User: The binder covers a patch of helices, loops and strand on an HTH iclR-type domain-containing protein, where hydrophobic side chains lie among charged ones. It is a 66-residue minibinder.

Target sequence: MRVPLADWMTPADRSILERLQNEGNDELVLTPALIAENTDYARTTVREHLGTLLDHELVEYHDEERAIYRLSERGRAYLAGEIDAAELENSE

Starting binder: TWFSEIYFAAVAQIAKDGDLREMRGSMEILRSNGKSKEVFARAYAKHRKEIEANPEAKAPFMEFIQ

Co-folded model of the target and the binder:
Amino acid sequence: MRVPLADWMTPADRSILERLQNEGNDELVLTPALIAENTDYARTTVREHLGTLLDHELVEYHDEERAIYRLSERGRAYLAGEIDAAELENSE
Amino acid sequence: TWFSEIYFAAVAQIAKDGDLREMRGSMEILRSNGKSKEVFARAYAKHRKEIEANPEAKAPFMEFIQ
Repeated sequence: MRVPLADWMTPADRSILERLQNEGNDELVLTPALIAENTDYARTTVREHLGTLLDHELVEYHDEERAIYRLSERGRAYLAGEIDAAELENSE
Repeated sequence: TWFSEIYFAAVAQIAKDGDLREMRGSMEILRSNGKSKEVFARAYAKHRKEIEANPEAKAPFMEFIQ
């Protein structure tokens, strides 16, 4: 069962979050390229959407110098259905 | 595991594209998931043409082999 998208989100954003979540297993820390290998999206697309997800605090850097990302606490809450889509659509 | 073999082709492409920050990050993830220096050496040999297409990529890649 998939959590609905916020207005500003695309399917790519949700796919990135779900890849980092790795439901049923340990969460992953990944670079854009490693995320892309497990989605239908190109590395450049993934990188652009990670920028948006950072701005909305749904992901965070695991290691900024090496472009390694992870789910944030807010990203975990979103995927768990604990954040109302209206809350995500507020500018902040 | 499945994680390592598929991803070395992607790492070689990142190197060829010149994104050395992401190349290092991807290799660090592979190393932290248990890939040995010998595995990195084999990956370098297999993908040498792509990696060396960017002359700045060789030295950073070699740090994972030594």

How do the two meet?

Expert: The binder's first two helices lie across the target's Leu30, Ala33, Leu34 and Ile68, bordered by its basic Arg43 and Arg47 and its acidic Glu37 and Glu65. Every structure and outcome here is computed, and none is measured. Each mutant is compared with its parent, the best design up to that point.

User: What happens with phenylalanine in place of Arg21 and leucine in place of Glu22, in the binder's second helix?

Expert: Arg21 hydrogen-bonds to the backbone of target Glu64 and lies along Glu65, Arg66 and Ala67. Glu22 rests on target Thr31 and Pro32, hydrogen-bonds to the Ala33 backbone, and forms salt bridges with Arg43 and Arg47. The predicted loss is large, and the mutant cannot be placed reliably. Losing these polar contacts is a plausible cause, though neither substitution can be singled out.

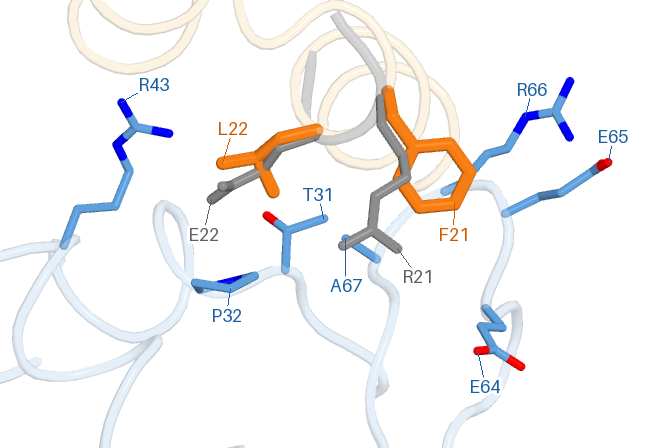
Phenylalanine and leucine in place of Arg21 and Glu22, overlaid on the parent's pose, with old side chains gray, new ones orange, and target residues including Arg43 and Glu65 blue. The close-ups each come from a single predicted structure, whose polar contacts are dashed; only those that persist from model to model count as bonds in the text.

User: And arginine in place of Glu22, with leucine in place of Arg24?

Expert: Glu22 pairs with the target's arginines, while Arg24, on the same helix, only grazes target Arg66. This mutant ranks far lower and has no dependable pose. Arg22 would bring positive charge to a positive patch, although Leu24 may contribute too.

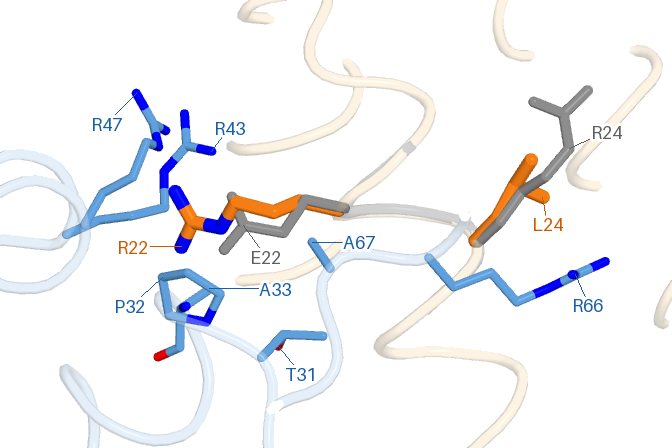
Arginine and leucine in place of Glu22 and Arg24, overlaid on the parent's pose near target Arg43, Arg47 and Arg66.

User: What about just alanine in place of Glu22?

Expert: That removes the carboxylate reaching target Ala33, Arg43 and Arg47. It is expected to hurt badly, and the binder's position becomes uncertain. This suggests that the glutamate anchors the interface.

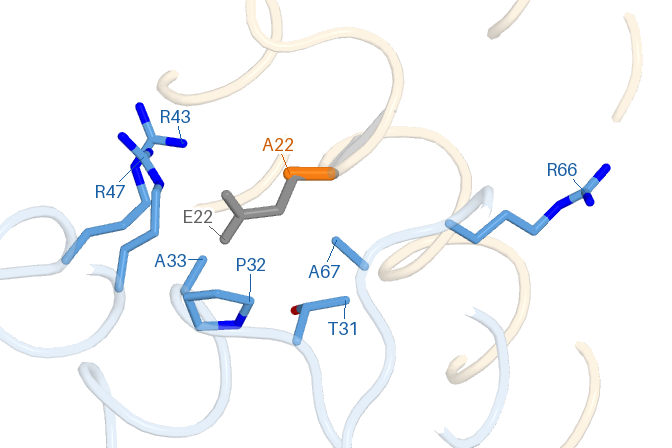
Alanine in place of Glu22, overlaid on the parent's pose near target Ala33, Arg43 and Arg47.

User: How does glutamate in place of Asp19 fare?

Expert: Asp19, in the loop between the first two helices, forms salt bridges with target Arg43 and Arg47. The ranking hardly moves, so the parent stays. Glu19 only brushes those arginines, and binder Arg21 loses contact with target Arg66 and Ala67. The loop's salt bridges appear dispensable.

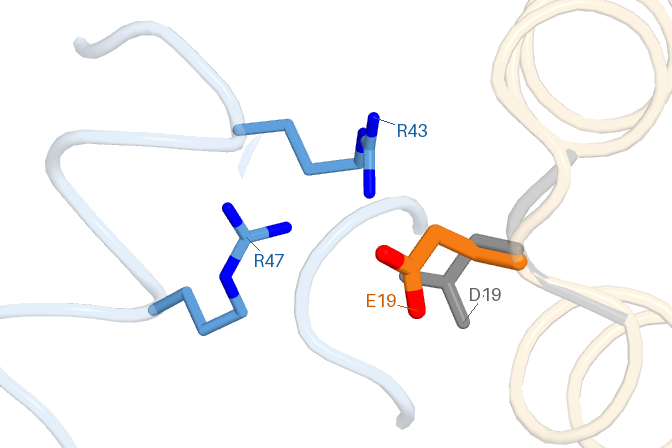
Glutamate in place of Asp19, with target Arg43 and Arg47.

User: Suppose there is tryptophan in place of Ile14 and leucine in place of Glu22.

Expert: Ile14, in the first helix, sits against target Ala33 and Arg43, both also partners of Glu22. The pair brings a large predicted loss, with no trustworthy placement. Removing the glutamate could account for that, so the tryptophan's own effect is unknown.

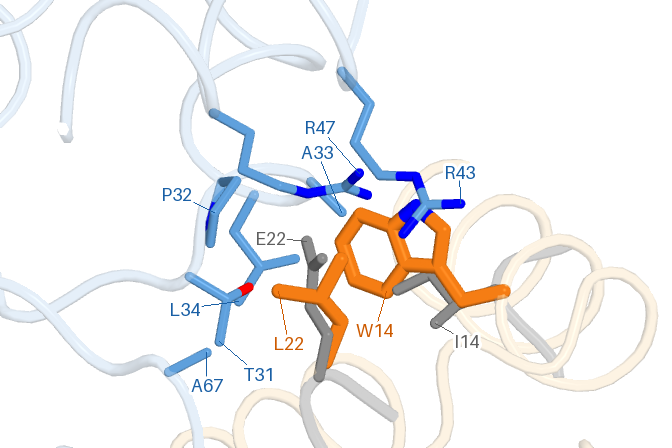
Tryptophan and leucine in place of Ile14 and Glu22, overlaid on the parent's pose near target Ala33 and Arg43.

User: And tyrosine in place of Glu22?

Expert: Besides making polar contacts, Glu22 fits against target Thr31 and Pro32. Tyrosine ranks far lower, and no clear pose emerges. Its bulky, neutral ring probably reproduces neither the fit nor the charge pairing.

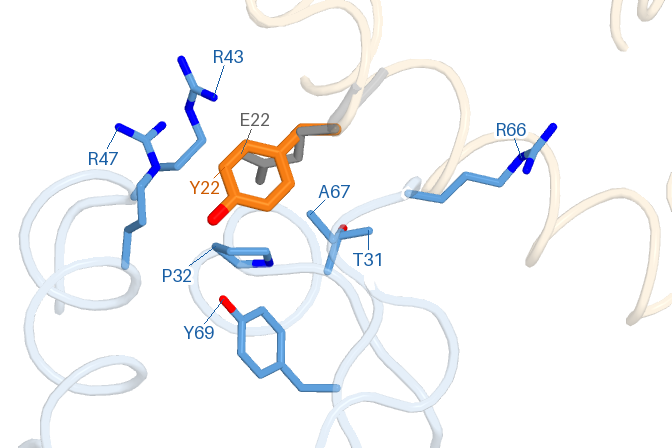
Tyrosine in place of Glu22, overlaid on the parent's pose near target Thr31, Pro32 and Arg43.

User: What does glutamine in place of Glu22 do?

Expert: It swaps the carboxylate facing target Arg43 and Arg47 for an amide of similar shape. The predicted loss is large. Gln22 still touches target Pro32 and hydrogen-bonds to the Ala33 backbone, but the salt bridges are gone, so the negative charge itself seems to matter.

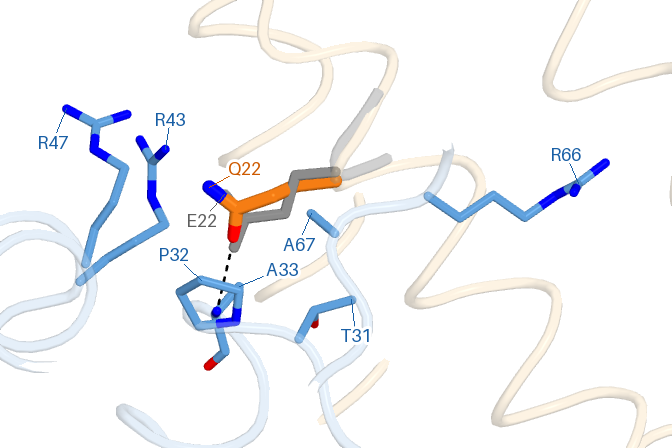
Glutamine in place of Glu22, with target Pro32, Ala33, Arg43 and Arg47.

User: What about serine in place of Ile6?

Expert: Ile6, in the first helix, scarcely reaches target Glu37. This mutant ranks higher and becomes the parent. Ser6 hydrogen-bonds to Glu37, though the benefit may simply come from having a polar side chain beside that charge instead of a hydrophobic one.

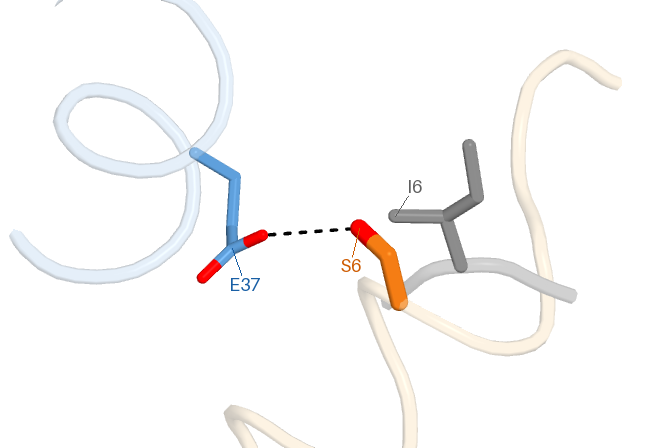
Serine in place of Ile6, with target Glu37.

User: On that parent, how is lysine in place of Arg21?

Expert: Here Arg21 hydrogen-bonds to the backbone of target Glu64 and touches Glu65 and Ala67. The two designs rank about level, and arginine stays. Lys21 makes a salt bridge with Glu65, while binder Trp2 picks up target Leu28 and Leu30, and binder Glu22 settles against target Arg43. The new contacts may merely offset the lost ones.

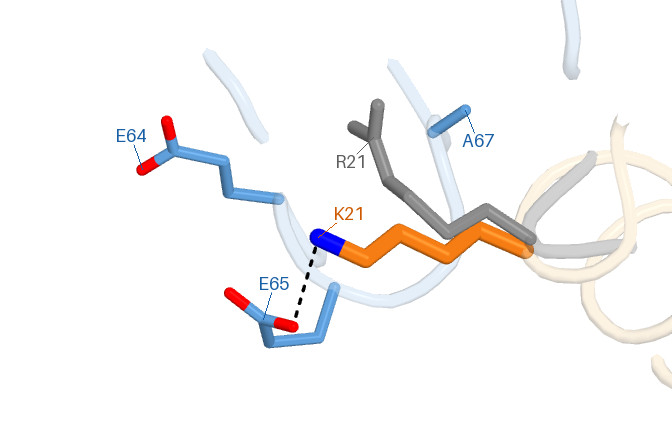
Lysine in place of Arg21, with target Glu64, Glu65 and Ala67.

User: And methionine in place of Ala10?

Expert: Ala10, in the first helix, lies against target Glu37. The substitution is expected to hurt. Met10 keeps that contact and adds target Ala33, so the contacts alone don't explain the loss. Perhaps a long side chain fits awkwardly here.

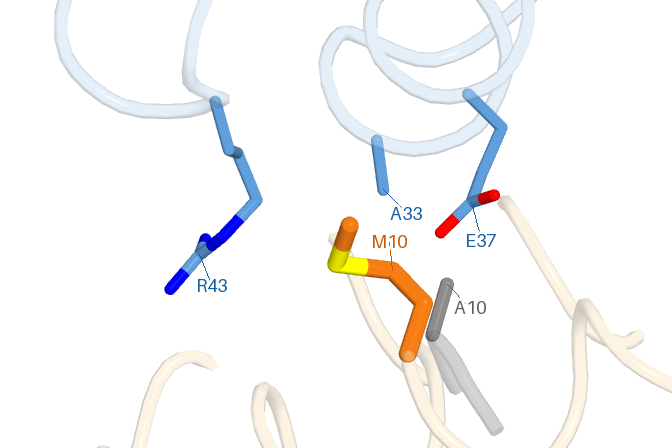
Methionine in place of Ala10, with target Ala33, Glu37 and Arg43.

User: What of serine in place of Thr1, together with leucine in place of Ile14?

Expert: Thr1, at the binder's tip, has no lasting target contact, while Ile14 leans on target Ala33 and Arg43. The result is a predicted gain, and both substitutions carry forward. Ser1 stays free, and Leu14 has the same partners as before. Leucine's branching may fit better, but the two effects cannot be separated.

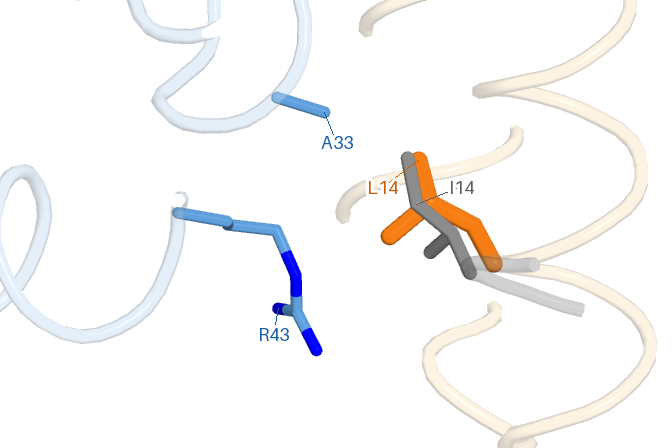
Leucine in place of Ile14, with target Ala33 and Arg43.

User: How about phenylalanine in place of Tyr7 and serine in place of Ile29?

Expert: Tyr7, in the first helix, touches target Leu34 and Glu37 and hydrogen-bonds to Asn38. Ile29, in the second, nestles among target Leu30, Leu34 and Ile68. The mutant ranks far lower. Phe7 keeps its neighbours without the hydrogen bond, and Ser29 trades hydrophobic packing for a hydrogen bond to the backbone of target Val29. Either loss could be responsible, and new packing elsewhere on target Leu34 and Ile68 apparently fails to compensate.

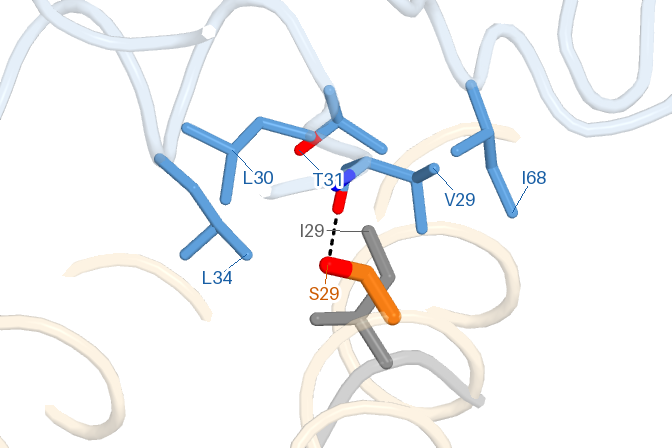
Serine in place of Ile29, with target Val29, Leu30, Leu34 and Ile68.

User: And asparagine in place of Ser6?

Expert: Ser6 hydrogen-bonds to target Glu37. Predicted binding is essentially unchanged, so serine remains. Asn6 makes only glancing contact with Glu37, suggesting that the hydrogen bond matters less than being polar.

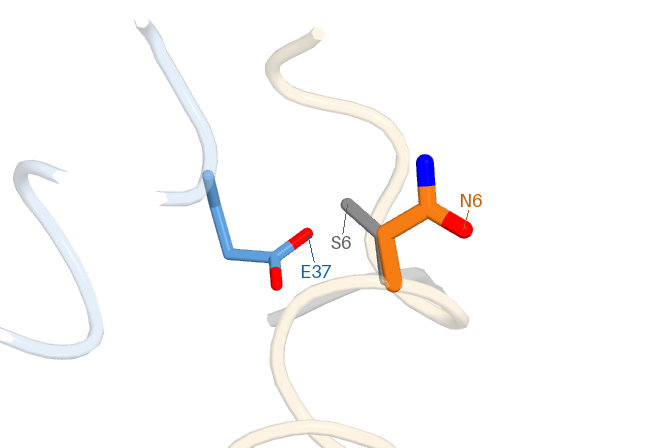
Asparagine in place of Ser6, with target Glu37.

User: What happens with tyrosine in place of Ile29?

Expert: Ile29 meets the target's cluster of Leu30, Leu34 and Ile68. A large predicted loss follows. Tyr29 touches the leucines but misses Ile68, and binder Glu22 loses contact with target Ala67. The site probably prefers a compact aliphatic side chain.

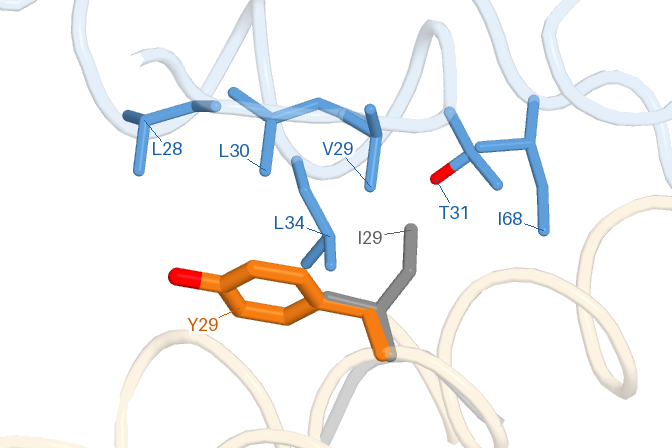
Tyrosine in place of Ile29, with target Leu30, Leu34 and Ile68.

User: And with leucine in place of Ser26?

Expert: Ser26, in the second helix, hydrogen-bonds to target Thr31 and touches Leu34. Leucine is expected to hurt greatly. It keeps Leu34 but loses the hydrogen bond. Although binder Arg24 gains target Arg66, binder Ala10 and Leu14 lose target Glu37 and Ala33 respectively, as though the added bulk props the first helix away.

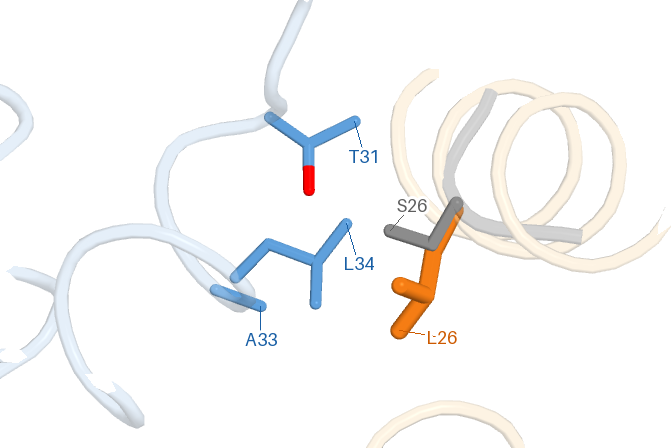
Leucine in place of Ser26, with target Thr31, Ala33 and Leu34.

User: How does alanine in place of Arg21 compare?

Expert: In this parent, Arg21 lies against target Glu65 and hydrogen-bonds to the backbones of Glu64 and Glu65. The mutant ranks about the same and is not kept. Ala21 hardly reaches target Glu65 and Arg66, so the arginine's contacts seem to add little.

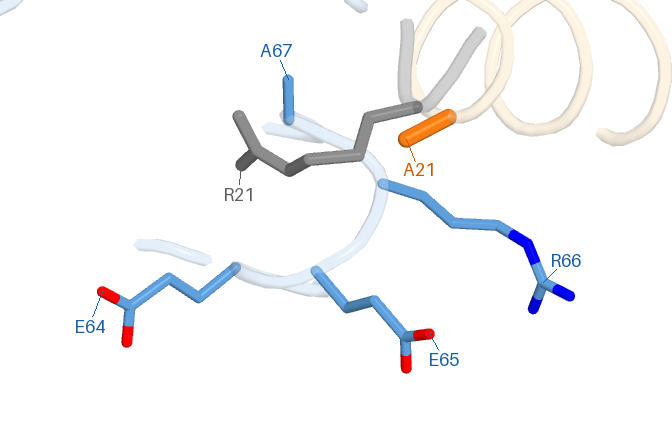
Alanine in place of Arg21, with target Glu64, Glu65 and Arg66.

User: What about glutamate in place of both Ser6 and Arg21?

Expert: Ser6 hydrogen-bonds to target Glu37, and Arg21 to the target backbone at Glu64 and Glu65. No clear change is predicted, and the parent stands. Glu6 and Glu21 approach like charges on target Glu37 and Glu65, but Glu21 forms a salt bridge with target Arg66, which binder Arg24 now touches too. The effects may cancel, or both positions may simply tolerate charge.

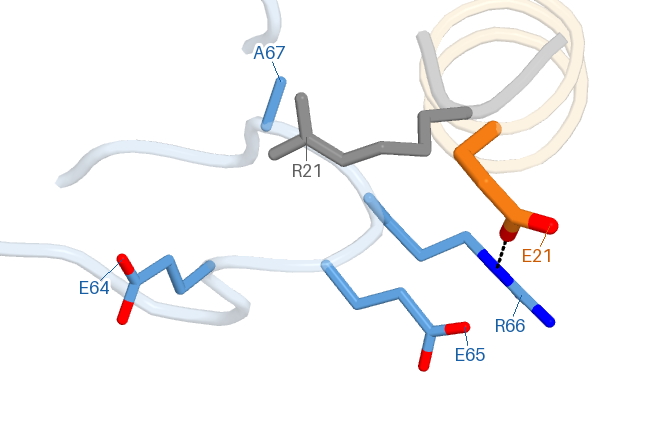
Glutamate in place of Arg21, with target Glu65 and Arg66.

User: And aspartate in place of Tyr7?

Expert: Tyr7 rests on target Leu34 and Glu37 and hydrogen-bonds to Asn38. Aspartate is expected to help, and this mutant becomes the parent. Asp7 keeps the Leu34 contact and a hydrogen bond to Asn38. Binder Trp2, Phe3 and Ile29 gain contacts with target Asn25, Leu30 and Val29 respectively, so the shorter side chain may let the binder settle closer to that loop.

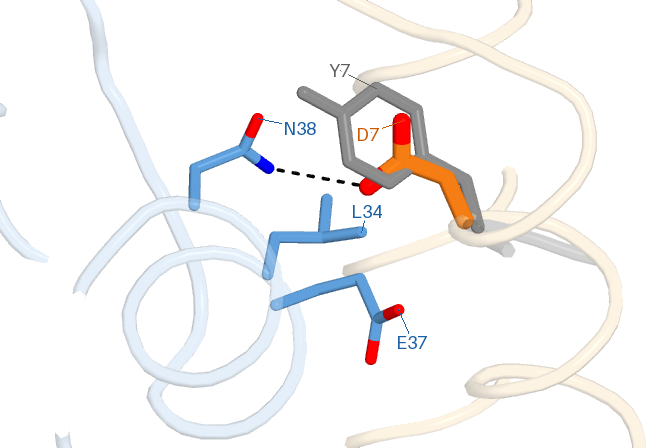
Aspartate in place of Tyr7, with target Leu34, Glu37 and Asn38.

User: Which design is best overall?

Expert: The one carrying Ser1, Ser6, Asp7 and Leu14. It ranks far higher than the start, and its interface is predicted with confidence.

Its sequence: SWFSESDFAAVAQLAKDGDLREMRGSMEILRSNGKSKEVFARAYAKHRKEIEANPEAKAPFMEFIQ

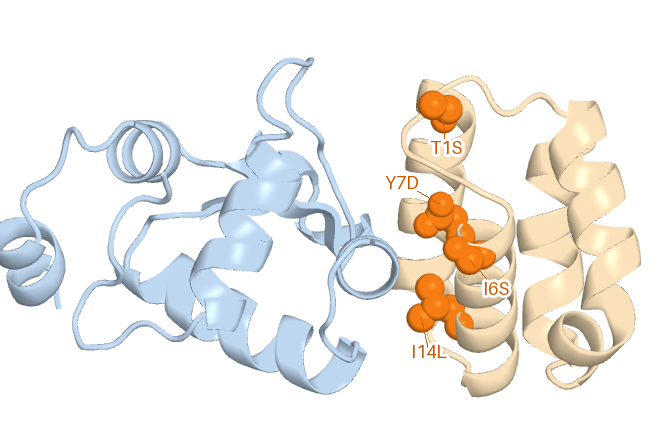
The final complex, with the target pale blue, the binder pale orange, and side chains that differ from the start as orange spheres.

User: So what does this target want from a binder?

Expert: The predictions favor an interface carried by the binder's second helix. Glu22 supplies negative charge beside target Arg43 and a hydrogen bond to the Ala33 backbone. Small, polar Ser26 meets target Thr31, and aliphatic Ile29 covers target Leu30, Leu34 and Ile68.

On the first helix, they favor a polar residue at position 6, a short hydrogen-bonding aspartate at 7 and a small alanine at 10. Leucine suits position 14, though its gain is shared with Ser1. Binder position 21 accepts varied side chains, and position 19 takes either acid.

They weigh against removing or reversing the charge at binder position 22, adding hydrophobic bulk at 10 or 26, and putting tyrosine, or possibly a small polar residue, at 29.